Interviewer: The target is a cytoplasmic protein from Gammaproteobacteria, possibly one domain of it.

Target sequence: MHSYRLVVRREGRTVGHFETMGMNALEDACRARTMFENESGCQCELWVADSERRILESSPQGMKILASEKCYRPA

Starting nanobody, numbered sequentially along the chain: QVQLVESGGGLVQAGGSLRLSCAASGSIFSKYIMGWYRQAPGKERELVAAISSNSDSAYYADSVKGRFTISRDNAKNTVYLQMNSLKPEDTAVYYCAAFNPDTEKRYWGQGTQVTVSS

Backbone model:
Amino acid sequence: MHSYRLVVRREGRTVGHFETMGMNALEDACRARTMFENESGCQCELWVADSERRILESSPQGMKILASEKCYRPA
Amino acid sequence: QVQLVESGGGLVQAGGSLRLSCAASGSIFSKYIMGWYRQAPGKERELVAAISSNSDSAYYADSVKGRFTISRDNAKNTVYLQMNSLKPEDTAVYYCAAFNPDTEKRYWGQGTQVTVSS
């Protein structure tokens, strides 16, 4: 199962992100891309994550997972 | 055709909060991507937040991320913008918008004024 990130730029400057997940993640990202790119001067880049990395903490009681972050690459 | 009516704007001190509402009528609300734009005097209109039709995904402009929250209630055909930690630079007319991804048509409300005093 993949997650997607749509990087939204206006006149070359990143203004925000749209992130999707779940069964309809790609369709939702493509529909949002259509919305953003209908505005003059707006461009989007689509990124996909098919893996995660974990940030761990070691303690006397063992390992704890502090965070799990998606690894995005160009789609 | 979709008709959009905003409410909830007003005057608020910096650091305060407001909740905007947008009631939609006339079409199948559940298919649209709903959003809030704002336009300050002398500036271009900018997208502030948008929410997917299934409510699973939201966009926030970097300038409002962590302070504003968009939500929708498809049973009531209403979209909301909760605005917290307001700053004078948030002063603008806020517009509700609906986008139909199938037809690529965008519909606009008339706008509601938000004024944040320092």

Designer: All structures and effects on binding here are computed, not measured.

Interviewer: The first step changes the nanobody's CDR2 and CDR3 with A58N/Y59S/R106L. What happens?

Designer: Predicted affinity is far lower, so the start remains the baseline. Binder Tyr59 lies against target Val8, Gly16, His17, Phe18 and Phe36, while binder Arg106 forms a salt bridge with target Glu39. Removing both ring and charge probably hurts, but the variant cannot be placed reliably, so its contacts are unknown.

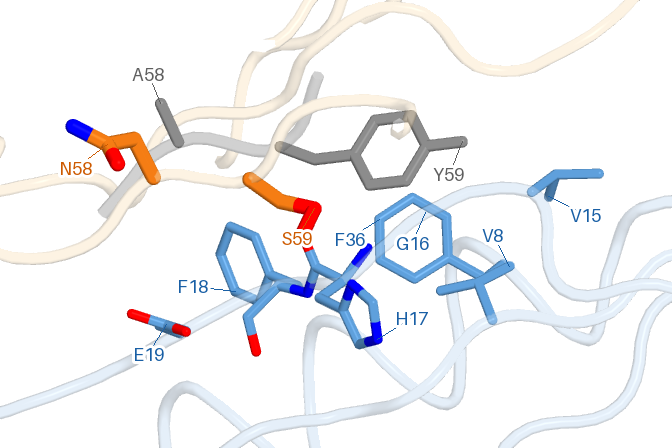
Y59S and A58N near target His17, Phe18 and Phe36, with old side chains gray, new ones orange and target residues blue. Here and below, any dashes link polar atoms that lie close in one sampled model; the discussion ignores those that don't recur across predictions.

Interviewer: What about S57T/P101W/E104N, in the same loops?

Designer: It comes out far behind in the prediction. In the baseline, binder Ser57 hydrogen-bonds to the backbone of target Glu19, Pro101 rests on target Arg31, and Glu104 bonds to target Asn38. Tryptophan may crowd the target helix, though there is no dependable pose to confirm that.

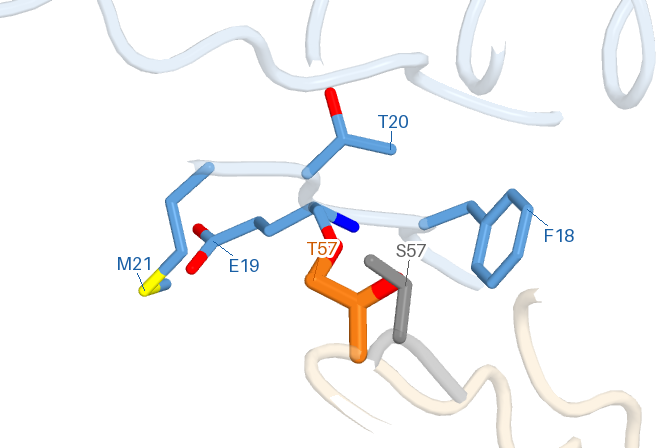
S57T beside target Phe18, Glu19 and Thr20.

Interviewer: And I33G/S57M/P101E, which also involves CDR1?

Designer: That is expected to be a much weaker binder. Glycine removes the hydrophobic side chain that binder Ile33 lays against target Arg31 and Met35, and methionine replaces the small, polar Ser57. Either could matter, as could the new charge, but the variant's placement is uncertain.

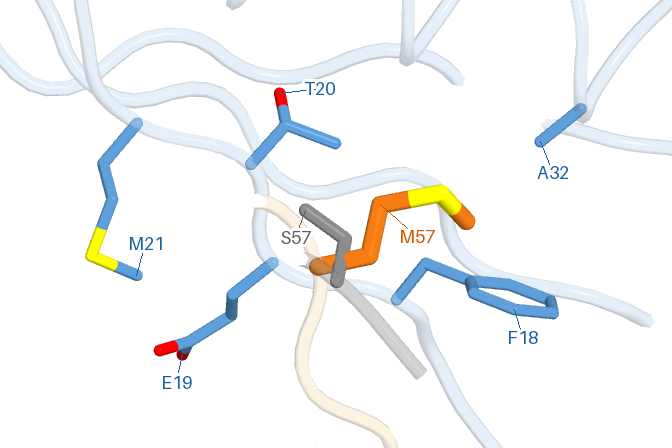
S57M near target Phe18, Thr20 and Ala32.

Interviewer: How does S57A/Y59W/R106E fare?

Designer: It falls far behind in the prediction, with no trustworthy pose. Glutamate at binder position 106 would face target Glu39, plausibly turning attraction into repulsion. The binder also loses the Ser57 hydroxyl and takes on a larger ring at 59, so the causes cannot be separated.

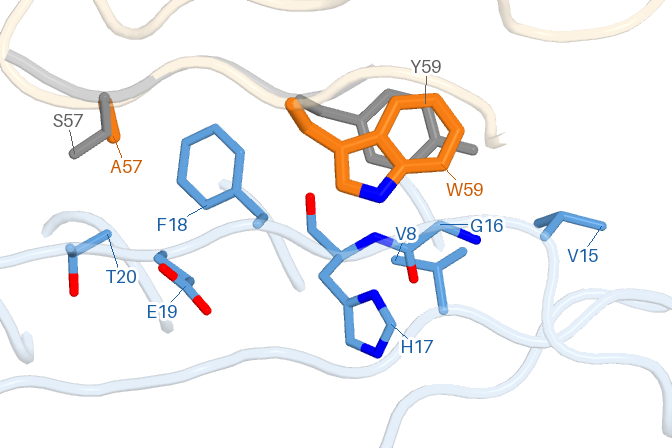
Y59W and S57A, laid onto the earlier design's pose, near target Val15, Phe18 and Thr20.

Interviewer: Next is I28L/S52M, in CDR1 and CDR2.

Designer: Predicted affinity is higher, and this becomes the baseline. Binder Ser52 only grazes target Phe18, whereas Met52 lies against that ring and reaches target Asp28 and Arg31. Binder Ser55 also gains a hydrogen bond to Asp28. Position 28 of the binder makes no lasting contact either way, so methionine filling space is the likelier explanation, though it is not isolated.

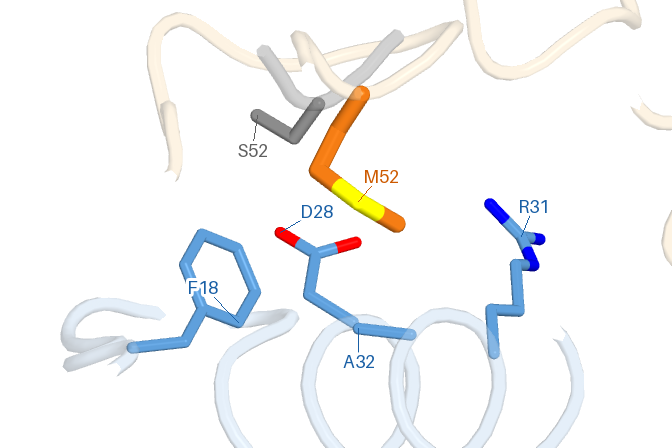
S52M among target Phe18, Asp28, Arg31 and Ala32.

Interviewer: From there, what does Y59M/F99H/E104D do?

Designer: It is expected to bind much more weakly. The binder loses its ring at 59, and Phe99 in CDR3, which covers target Thr34, Met35 and Asn38, becomes more polar. Aspartate shortens another side chain touching Thr34. Poorer hydrophobic packing is a reasonable guess, but the new contacts are unresolved.

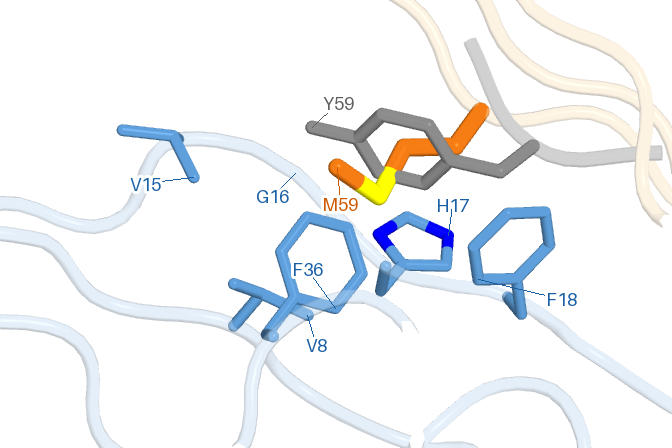
Y59M near target Val8, Phe18 and Phe36.

Interviewer: And N54G/A58T/E104K, across CDR2 and CDR3?

Designer: This comes out ahead in the prediction, and all three changes carry forward. Binder Lys104 keeps the contact with target Thr34 and adds a salt bridge to target Glu37, which glutamate could not make. Binder Thr58 and Tyr60 pair backbone to backbone with target Glu19 and His17, suggesting a better fit along that strand. Gly54 gives up only a faint contact, although binder Tyr37 lets go of target Glu39. No single change can take the credit.

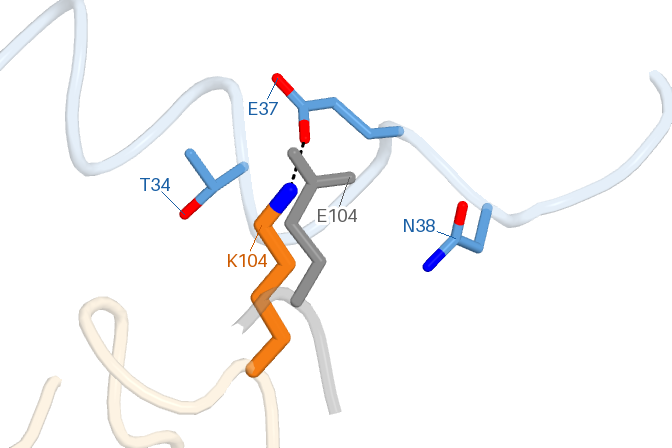
E104K beside target Thr34, Glu37 and Asn38.

Interviewer: What about F29D/M52A/K105V, one change in each CDR?

Designer: Predicted affinity is about the same, so the baseline stays. Binder Ala52 keeps target Asp28 but loses Phe18, while binder Ile33 picks up target Arg31 and Ala32, perhaps compensating. Binder positions 29 and 105 stay off the interface. Methionine at 52 therefore seems dispensable in this setting.

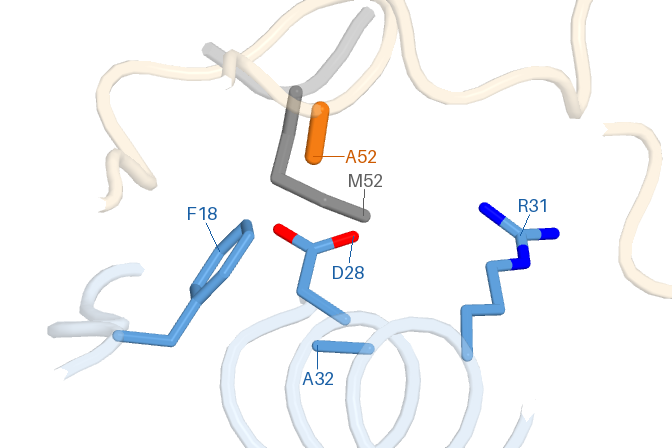
M52A near target Phe18, Asp28 and Arg31.

Interviewer: Then come three neighbours in CDR2, S57H/T58I/Y59F.

Designer: They come out level in the prediction and are not kept. Binder His57 retains a hydrogen bond to target Asp28 and adds one to the backbone of target Met21. Phe59 covers the same patch as tyrosine, plus target Phe36, suggesting the hydroxyl is not essential. The backbone pairing with target Glu19 and His17 disappears, which may offset the gains.

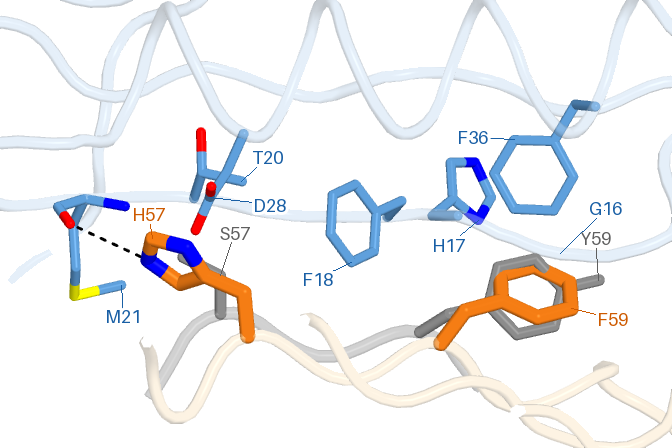
Y59F and S57H near target Phe18, Met21, Asp28 and Phe36.

Interviewer: How about I33V/Y59L/F99Y?

Designer: Predicted affinity is much lower. Binder Leu59 holds only target Phe18, abandoning Val8, Gly16 and His17, and the shorter binder Val33 scarcely reaches target Met35. The strand pairing at binder 58 and 60 goes too. Tyr99 adds hydrogen bonds to target Thr34, but these apparently cannot make up for the losses.

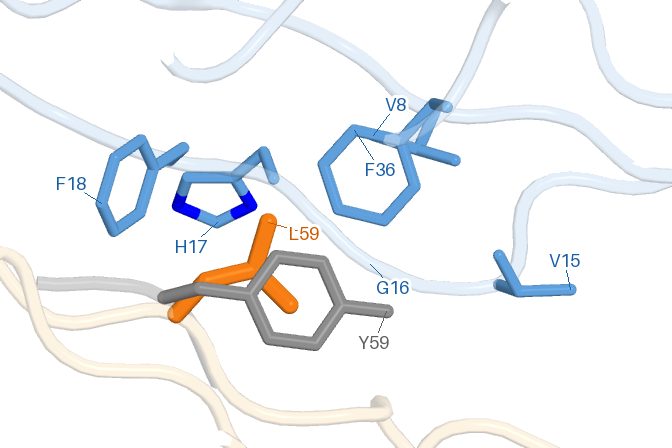
Y59L near target Val8, Gly16, His17 and Phe18.

Interviewer: What follows from S55D/Y59W/P101Y?

Designer: A much weaker binder is expected. Binder Ser55 hydrogen-bonds to target Asp28, and aspartate replaces that bond with neighbouring negative charges. Trp59 reaches target Phe36 but loses Val8, and the pairing at binder 58 and 60 again breaks. Repulsion and a disturbed strand may outweigh the new hydrogen bond from binder Tyr101 to target Arg31.

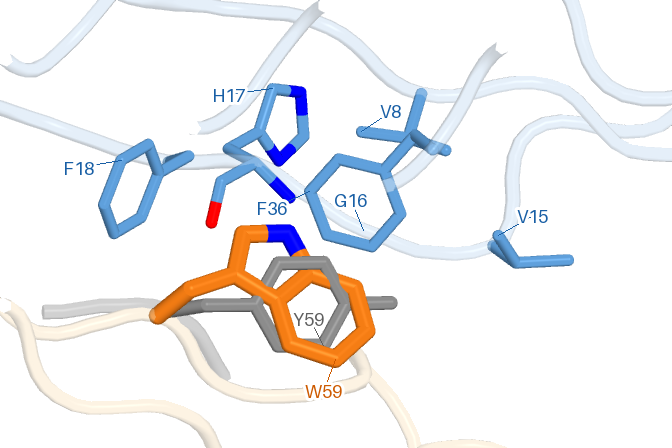
Y59W beside target Val8, His17, Phe18 and Phe36.

Interviewer: And K31G/S53A, in CDR1 and CDR2?

Designer: The prediction is essentially unchanged, and the baseline holds. Neither original side chain steadily engages the target. Afterwards binder Gly31 just brushes target Arg31, and Ala53 still has no partner. Binder Met52 trades target Phe18 for Ala32.

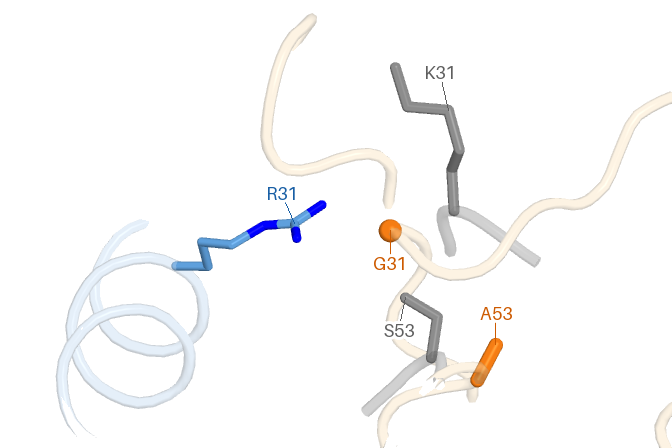
K31G and S53A with target Arg31.

Interviewer: What about K31G/M34L/P101A, in CDR1 and CDR3?

Designer: It is expected to be a stronger binder and becomes the baseline. Binder Ala101 touches target Arg31 as proline does, Gly31 skims it, and position 34 remains out of contact. Elsewhere, binder Ile33 gains target Phe18 and Arg31, and Tyr37 regains its hydrogen bond to target Glu39, though Tyr60 loses its backbone bond. The loops may settle better, but the changed residues' own contacts do not explain the gain.

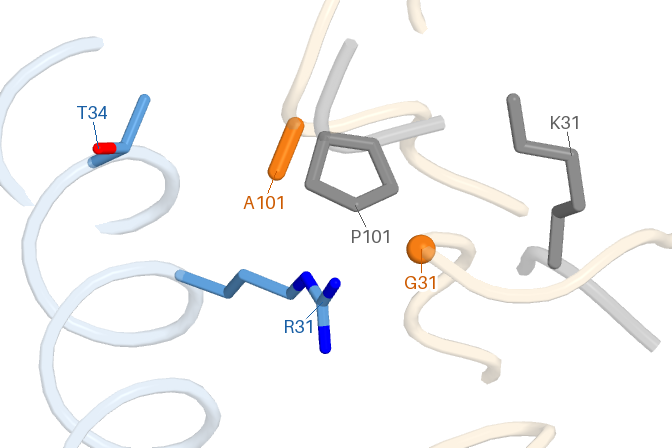
P101A and K31G near target Arg31 and Thr34.

Interviewer: Next is A50Q/S57G/R106L, in CDR2 and CDR3.

Designer: That lands far behind in the prediction. Binder Leu106 loses both the salt bridge to target Glu39 and the hydrogen bond to the backbone of target Met35. Gly57 gives up its bond to target Asp28, and Gln50 contacts target Met35 where alanine meets Phe18. Losing polar anchors in both loops is a plausible cause.

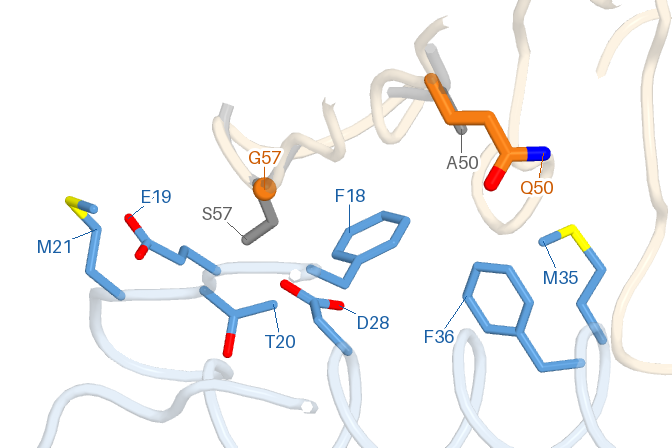
S57G and A50Q near target Phe18, Thr20, Asp28 and Met35.

Interviewer: How does F29S/K105R compare?

Designer: Predicted affinity hardly moves, and neither change is kept. These CDR1 and CDR3 positions have no stable target contact before or after, which fits their earlier tolerance of aspartate and valine.

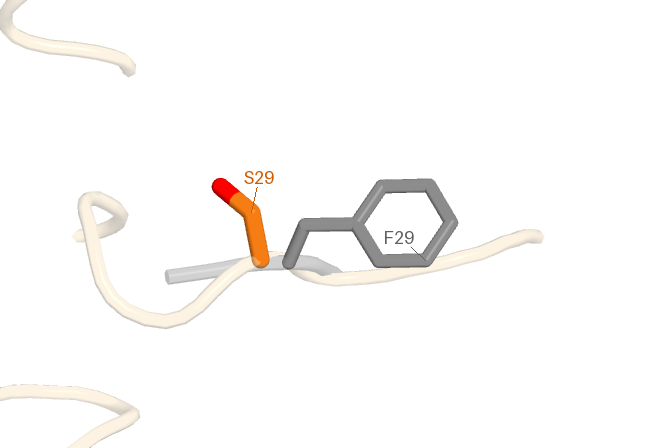
F29S, with no target residue close enough to be drawn.

Interviewer: And S55T/S57F/R106S?

Designer: Predicted affinity is far lower. Both binder serines hydrogen-bond to target Asp28 in the baseline. Phenylalanine's side chain cannot do that, and serine at 106 cannot form a salt bridge with target Glu39. Those losses are inferred, since no reliable arrangement emerges for the variant.

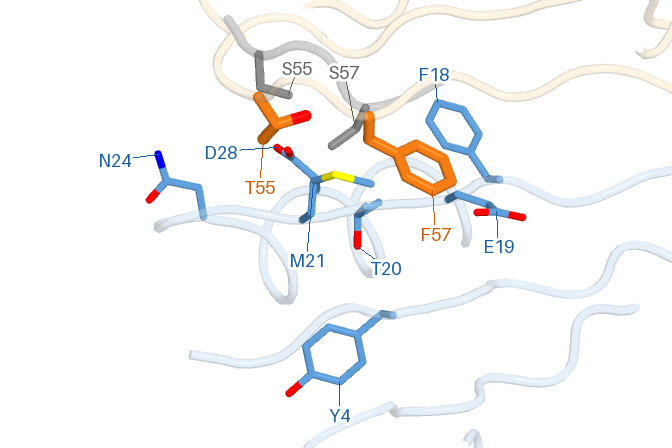
S57F and S55T, laid onto the earlier design's pose, near target Thr20, Met21 and Asp28.

Interviewer: What does pairing S53A/K105R do?

Designer: It ties with the baseline in the prediction and is not carried forward. Neither position engages the target. Contacts appear elsewhere, including a hydrogen bond from binder Ser57 to the backbone of target Met21, but bring no evident benefit.

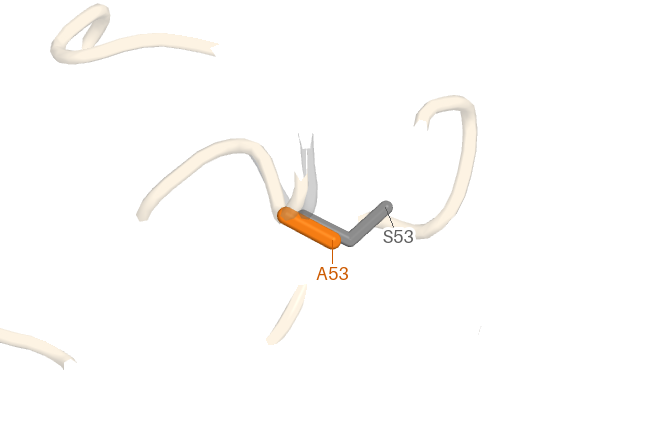
S53A, with no target residue near enough to show.

Interviewer: And S55G/S57N/Y59M, all in CDR2?

Designer: It comes out far behind in the prediction. Binder Asn57 preserves serine's contacts and adds a bond to the target Met21 backbone, but Gly55 loses target Asp28. Met59 keeps target Phe18 and Phe36 and gains Ala32, while leaving Val8, Gly16 and His17. Binder Ile33, Ala50 and Met52 all come away from Phe18, suggesting that packing loosens around that ring.

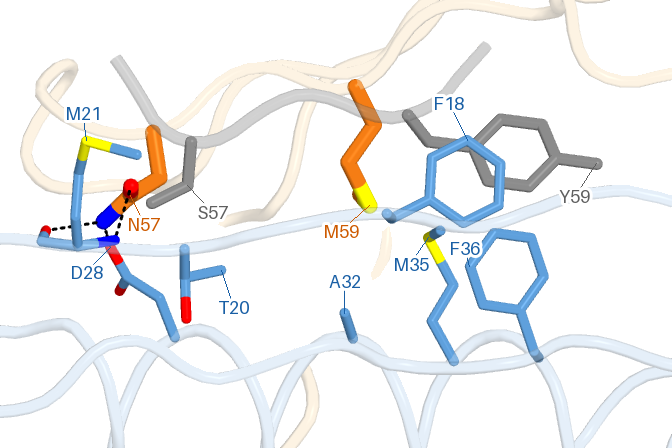
S57N and Y59M near target Phe18, Met21, Asp28 and Phe36.

Interviewer: Which design is best overall?

Designer: The one carrying I28L/K31G/M34L/S52M/N54G/A58T/P101A/E104K. Its predicted affinity is far higher than the start's, and its interface is modelled with confidence.

Final sequence: QVQLVESGGGLVQAGGSLRLSCAASGSLFSGYILGWYRQAPGKERELVAAIMSGSDSTYYADSVKGRFTISRDNAKNTVYLQMNSLKPEDTAVYYCAAFNADTKKRYWGQGTQVTVSS

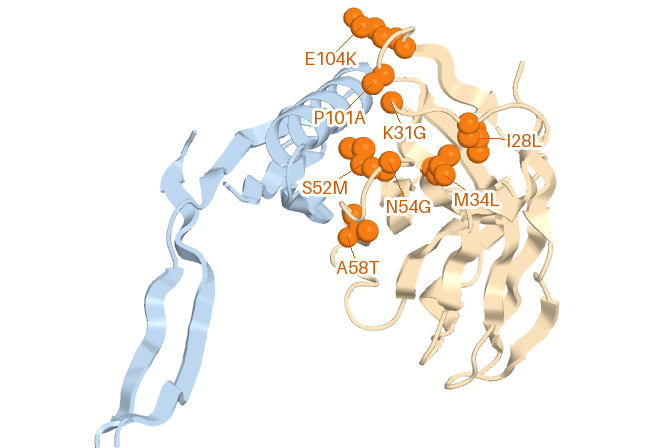
The whole final complex, with the target pale blue, the binder pale orange and side chains that differ from the start as orange spheres.

Interviewer: So what does this target want from a binder?

Designer: The predictions favor hydrophobic cover around target Phe18 and Phe36, supplied by binder Ile33, Leu47, Ala50, Met52 and Tyr59. At 59 they favor tyrosine or phenylalanine, since every variant with serine, leucine, methionine or tryptophan falls far behind. Binder Thr58 and Asp62 make backbone bonds to the target strand, while Phe99 and a compact residue at 101 lie along the target helix.

Around that core, they favor partners for the target's acidic residues: serine at binder 55 and serine or possibly histidine at 57 for target Asp28, and Tyr37 and Arg106 for target Glu39. Lysine at 104 accompanies a gain, although its salt bridge does not persist in the final model.

Because changes always come in groups, each preference is an inference. With that limit, the predictions argue against acidic side chains at binder 55 or 106, shrinking Ile33, putting a large ring at 101, and giving up Arg106 or the six-membered ring of tyrosine or phenylalanine at 59.